The starting design is an 82-residue minibinder that lies with three helices against a SleB domain-containing cell wall hydrolase from Devosia.

Target sequence: MTPDLLAAYVASGYQPTAKRAEVANAERDCLAQAIYHEARGESAAGQLAVANVIVNRARSSKYPSSLCGVIYQGAKNGRYRCQFTFACDGRDDAPGERQAWARSMALAKDVYAEYATGEEIGAVPDNALFYHTTNVRPSWAYTYSRVAEVGSHIFYAPN

Starting binder: SDEDLIEQVLDFIALMYLKIMKKIKKIKSREELEKFIEKMKKRSSKFFDNMEEKADSEESKKLVKEYKEVMLEFLDELLAEN

Computed backbone of the complex, before any changes:
Amino acid sequence: MTPDLLAAYVASGYQPTAKRAEVANAERDCLAQAIYHEARGESAAGQLAVANVIVNRARSSKYPSSLCGVIYQGAKNGRYRCQFTFACDGRDDAPGERQAWARSMALAKDVYAEYATGEEIGAVPDNALFYHTTNVRPSWAYTYSRVAEVGSHIFYAPN
Amino acid sequence: SDEDLIEQVLDFIALMYLKIMKKIKKIKSREELEKFIEKMKKRSSKFFDNMEEKADSEESKKLVKEYKEVMLEFLDELLAEN
Repeated sequence: MTPDLLAAYVASGYQPTAKRAEVANAERDCLAQAIYHEARGESAAGQLAVANVIVNRARSSKYPSSLCGVIYQGAKNGRYRCQFTFACDGRDDAPGERQAWARSMALAKDVYAEYATGEEIGAVPDNALFYHTTNVRPSWAYTYSRVAEVGSHIFYAPN
Repeated sequence: SDEDLIEQVLDFIALMYLKIMKKIKKIKSREELEKFIEKMKKRSSKFFDNMEEKADSEESKKLVKEYKEVMLEFLDELLAEN
């Protein structure tokens, strides 16, 4: 296959299959769920920073390659092994705050568009993979580099 | 799965092609074009290298590497045509 043939194929009528469109919708929904449950009380900048870490993980070789994969990592293995507590709590995760959910969905749509084309999100460094709230002091934080503080969250990158 | 990973790679190629062709229409100078193409090559290389590392089979890794080469050649050709 040559570059010219691939470019002509894409330009002539590339349409995502129904499967690929459904995957994109699911990815946006997973991201919105994560933003809502992890950061709905944060400013827009704080929500973007949390979303940025999820994207950074999906782009890292150390994590699953999809946003849903990152968000629900470990859910199948048990309640206490999830990266995101809401993913494993066994509860109906339907959002109860309509306006906060609408904001999370809008942000997820914008972030997904940038994620899908490799754009930098820009809220935290692209090597930021971890965060915690300012009111906790997890032991793992001492092993990583502190790279940002946005709202109630402190962000870290591996050394 | 590798099948899902390859589909994600093809989606990336299509979306990047459309984005690049749309943005090129707005570029006014050779210098701006060179900066834009270099940025797109770097961004694309990061994506493909990550996908190659995540692929399970050697066959899938080779396919991802082939797609990377096609994308980078495309970007080089855009630069050469101006």

Binder helix 1 runs past the target's L6, V10, Y14, R20 and T117. Helix 2 meets the target's A58 to S65 stretch and E119, while helix 3 rests near target P3. All structures and binding effects here are computed, not measured. Each round edits the baseline, the best binder so far.

## Round 1: Two aromatics

Y67->L/F74->L replaces two rings on helix 3. Y67 has no lasting target contact, and F74 grazes target P3.

The variant's predicted grip is tighter than before, so it becomes the baseline. L67 stays clear, while L74 settles against target P3 and L6. Leucine may fit this greasy patch better, though neither edit is tested alone.

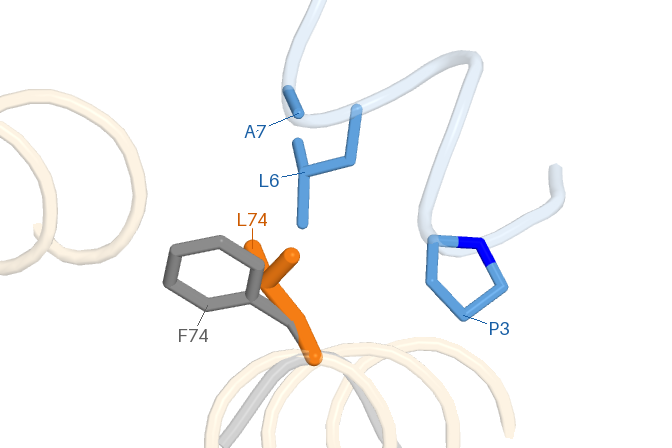
F74->L beside target P3, L6 and A7, with the old side chain gray, the new one orange and target residues blue. Here and below, any dashes link polar atoms that lie close in one sampled model; only those that persist from model to model count as bonds in the text.

## Round 2: Hydrophobic contacts

F12->S/I13->Y/L74->I changes residues resting on target T117, L6 and the P3/L6 pair, respectively.

Here the call is that predicted binding is down, and the edits are dropped. S12 hydrogen-bonds to target A116's backbone and Y13 still meets L6, but I74 only skims P3. The new polar contact may not repay the lost hydrophobic cover.

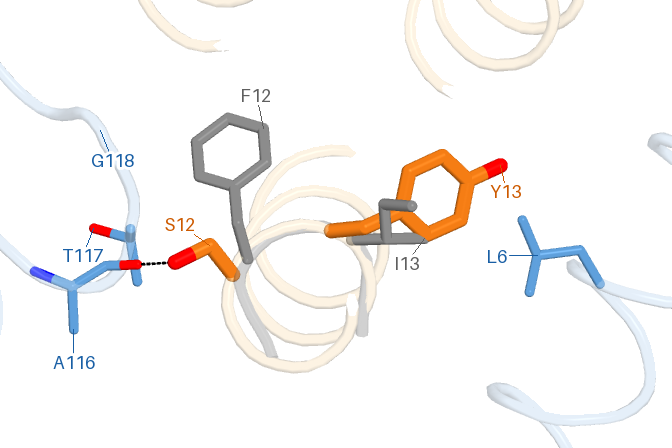
F12->S/I13->Y with target L6, A116, T117 and G118.

## Round 3: Helix 1 and V70

The edits are L15->V/M16->L/L18->N/V70->D. L15 brushes target A116 and T117, M16 brushes T117, L18 leans on V10, and V70 nestles among M1, T2, P3 and L6.

If these go ahead, the baseline is expected to be by far the better binder, so it stays. The variant finds no reliable placement. Putting polar asparagine and charged aspartate against greasy surfaces is a plausible cause.

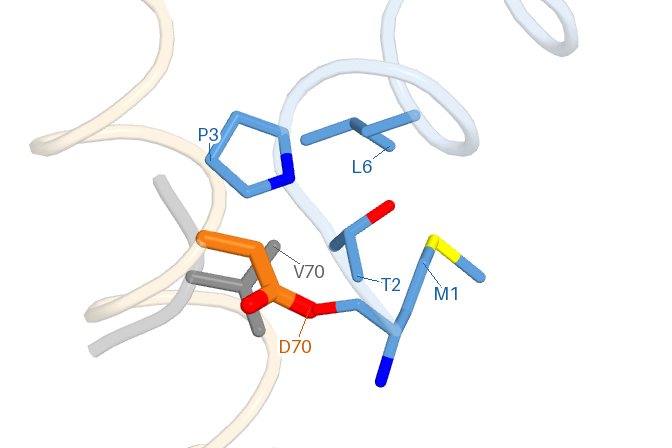
V70->D with target M1, T2, P3 and L6.

## Round 4: Three charged residues

Next is R43->Q/K54->R/E77->Q. R43 bonds to target G118's backbone and pairs with E119. K54 hydrogen-bonds to the backbone of target A58, S60, Y63 and P64. E77 touches target P3, near the like-charged D4.

The modelled grip tightens, and all three edits are kept. Q43 bonds to target T117's backbone, R54 retains the bonds to A58, S60 and Y63, and Q77 stays on P3. Relief of charge repulsion may help, but the credit cannot be divided.

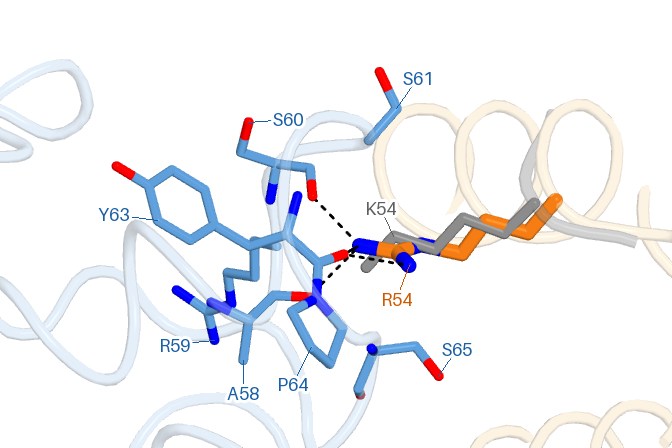
K54->R with target A58, S60, S61, Y63, P64 and S65.

## Round 5: Mid-helix positions

I13->L/A14->P/L15->E/K46->Q alters I13 on target L6, A14 on target Y14, L15 near A116 and T117, and K46's salt bridge to D126.

The computed call is that binding is sharply down, and the baseline stands. No convincing complex forms. Proline is the leading suspect, since it lacks the backbone hydrogen a helix needs.

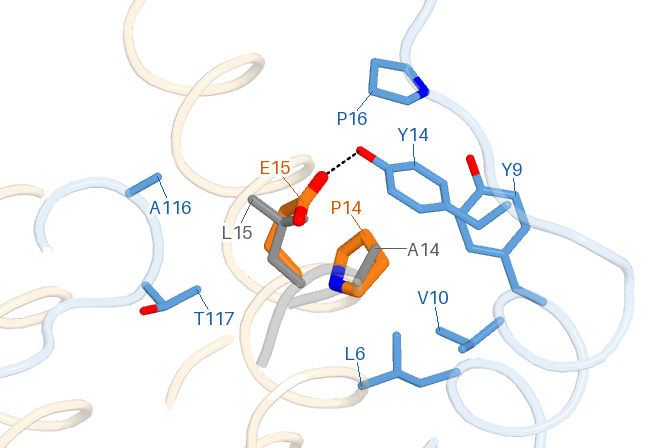
A14->P/L15->E with target V10, Y14, A116 and T117.

## Round 6: Position 15

L15->Y puts a ring where leucine lightly touches target A116 and T117.

The baseline is predicted to remain the better binder and is retained. Y15 presses on target A116 and binder Q8 gains a bond to target S65, while binder D4 loses its salt bridge to target K19. The extra bulk may shift the helix; more local contact need not help overall.

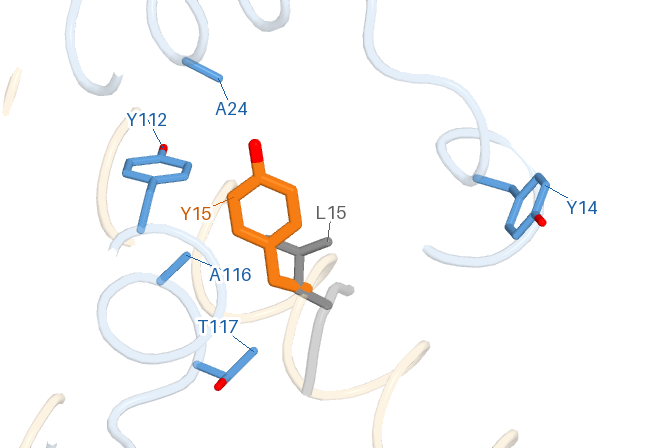
L15->Y with target Y14, A116 and T117.

## Round 7: Three isoleucines

In M16->I/L18->I/K39->I, the old residues touch target T117, V10 and E119, respectively, the last through a salt bridge.

The predicted grip is looser than before, so nothing carries forward. I18 holds target V10, but I16 barely reaches T117 and I39 loses contact. The missing charge pair may matter, as may isoleucine's branching close to the backbone.

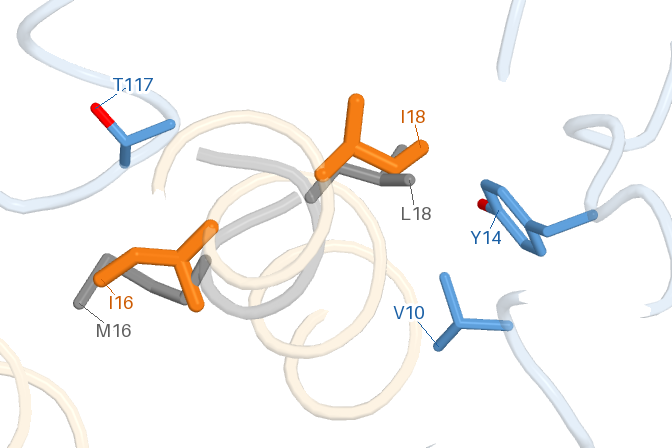
M16->I/L18->I with target V10, Y14 and T117.

## Round 8: Polar contacts

E7->D/Q8->R/Q43->R replaces E7, paired with target K19; Q8, loosely near target R20, S65 and Y115; and Q43, bonded to target T117's backbone.

Predicted binding is about flat, leaving the baseline unchanged. R8 bonds to target S65 and Y115, and R43 pairs with E119, but D7 forms no salt bridge and the T117 bond goes. Gains and losses may cancel.

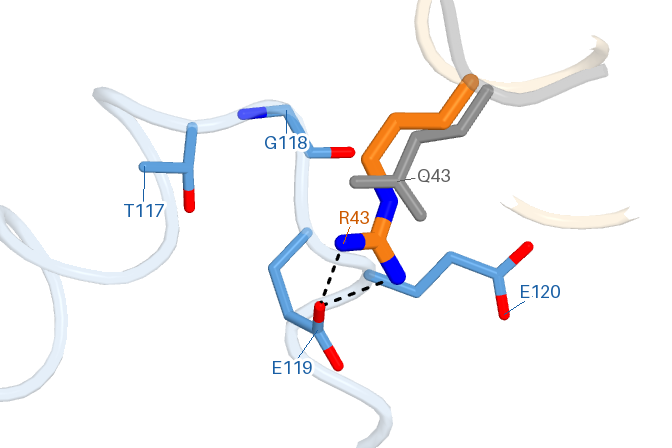
Q43->R with target T117, G118, E119 and E120.

## Round 9: Helices 1 and 3

The edits are E7->D/L10->N/Y17->M/V70->A. E7 pairs with target K19, L10 has no regular partner, Y17 covers target A7 and V10, and V70 meets M1 and P3.

The baseline is outperformed in the prediction, and this variant replaces it. D7 now pairs with target R20, N10 grazes Y9, M17 holds V10, and A70 meets M1 and T2. Binder Q8 also bonds to target S65. Trimmer side chains may let the helices seat better, though no single edit is isolated.

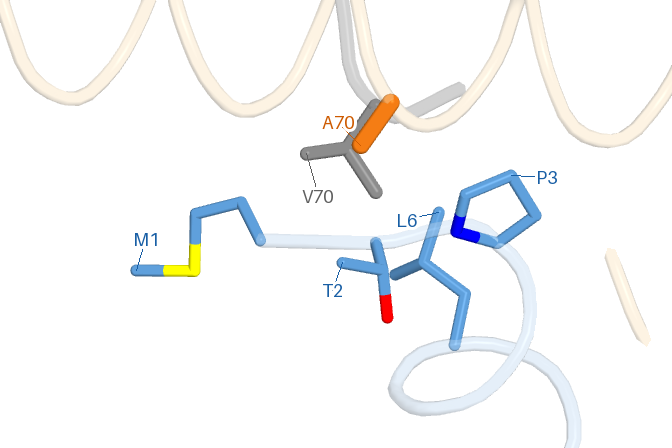
V70->A with target M1, T2, P3 and L6.

## Round 10: Position 16

M16->L changes a methionine lying against target T117.

The computed grip is tighter, and leucine stays. L16 itself hardly touches T117. Binder Q8, Q43 and L74 gain contacts with target Y115, T117 and A7, while binder K19 loses its E119 salt bridge. The benefit looks indirect, and it suggests that round 3's trouble came from the accompanying edits.

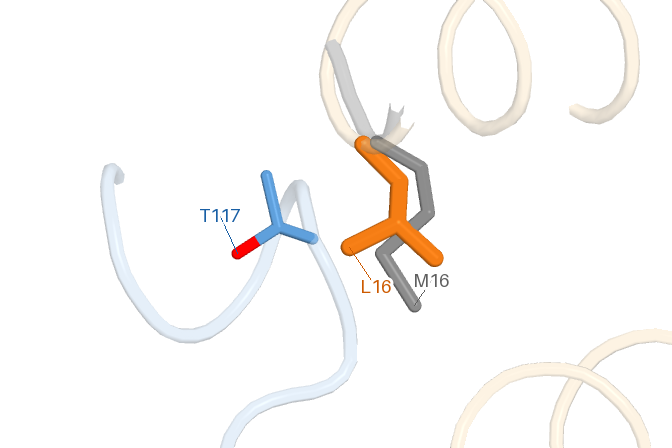
M16->L beside target T117.

## Round 11: Across the interface

F12->L/A14->L/R54->M alters F12 on target T117, A14 on target Y14, and R54, bonded to the backbone of target A58, S60 and Y63.

The prediction has binding far down, with no dependable docking, and the edits are discarded. Methionine cannot supply arginine's hydrogen bonds, and leucine may crowd the space alanine occupied.

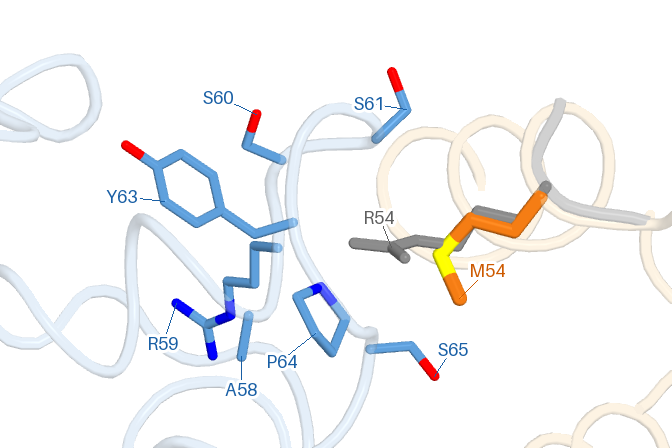
R54->M, laid onto the earlier design's pose, with target A58, S60, Y63 and S65.

## Round 12: Position 73

E73->L swaps out a glutamate resting on target P3.

The baseline is expected to be roughly matched as a binder, and it stays. L73 touches the same proline, and binder M71 picks up target L6. This contact seems to need only a stretch of carbon, which either side chain offers.

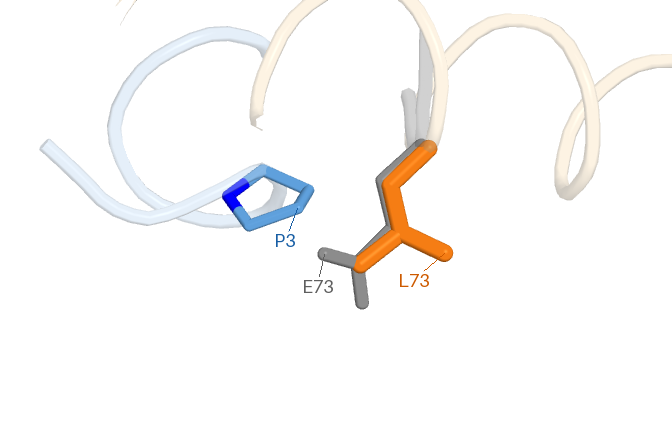
E73->L beside target P3.

## Round 13: Two charges and a leucine

In D4->E/K23->E/L74->W, neither D4 nor K23 has a stable target contact, while L74 sits against target P3, L6 and A7.

The predicted grip is tighter, making this the baseline. E4 forms a salt bridge with target R20, E23 stays away, and W74 only brushes A7. Binder M17 gains target L6, and binder K19 regains E119. Glutamate's longer reach is a plausible contributor; the contacts do not explain any benefit from tryptophan.

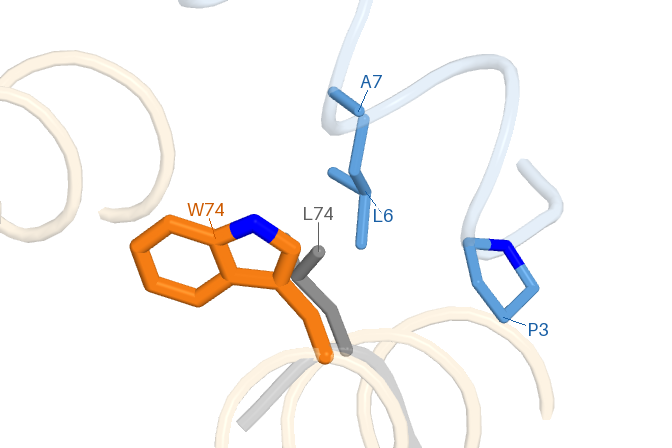
L74->W with target P3, L6 and A7.

## Round 14: Along helix 1

Q8->R/D11->S/F12->L/K19->G changes Q8, bonded to target S65; D11, bonded to Y14 and R20; F12, on T117; and K19, touching T117 and paired with E119.

Predicted binding falls steeply, with no trustworthy binding position, so the baseline holds. R8 was tolerated in round 8, which points toward the lost salt bridges or the lost ring. F12->L also featured in round 11, but is never tested alone.

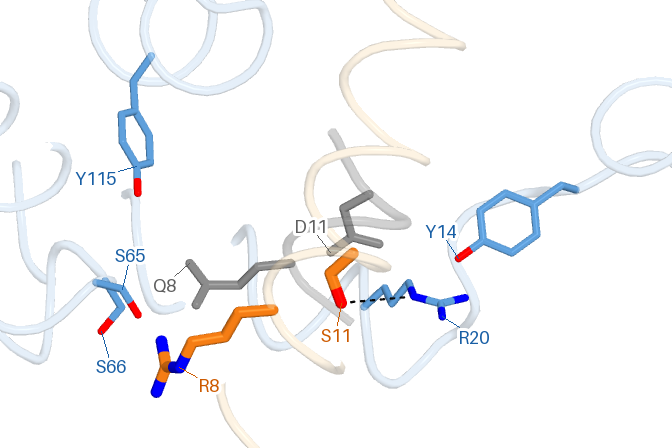
Q8->R/D11->S with target Y14, R20, S65 and Y115.

## Round 15: Position 54

R54->P replaces the arginine that bonds to the backbone of target A58, S60 and Y63 and lies along S61 and S65.

The baseline is predicted to be much the better binder and is kept. This edit alone leaves no credible complex. Proline removes the hydrogen-bond donors and probably distorts helix 2, and the two effects cannot be separated.

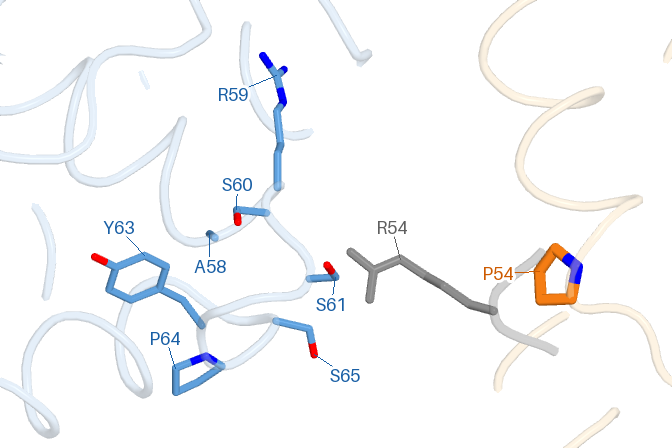
R54->P with target A58, S60, S61, Y63 and S65.

## What this target wants

The best design comes from round 13 and carries the edits of rounds 1, 4, 9 and 10 as well. It is predicted to bind far better than the start, with a confidently modelled interface.

Final binder: SDEELIDQVNDFIALLMLKIMKEIKKIKSREELEKFIEKMKKQSSKFFDNMEERADSEESKKLVKELKEAMLEWLDQLLAEN

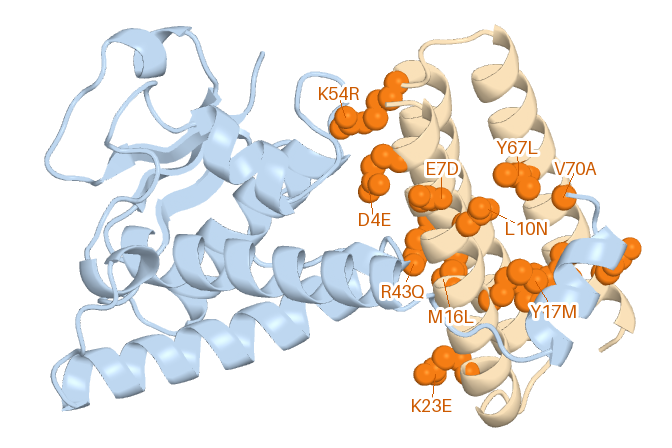
The final complex, with the target pale blue, the binder pale orange and side chains that differ from the start as orange spheres.

The predictions favor acidic binder residues at 4, 7 and 11 around target R20, and lysines at 19 and 39 facing target E119. They favor hydrogen-bond donors for the target's backbone: arginine or lysine at 54, and glutamine at 8 and 43, where arginine also seems tolerated.

The target's N-terminal helix and Y14 suit nonpolar binder residues at 13, 17 and 18, with small ones at 14 and 70. Near target T117, the preferred binder residues are phenylalanine at 12 and leucine at 15 and 16. Position 73 appears permissive. Much of this rests on grouped edits, but the predictions argue against proline within the helices, charge against the greasy patch, and stripping the donors from position 54.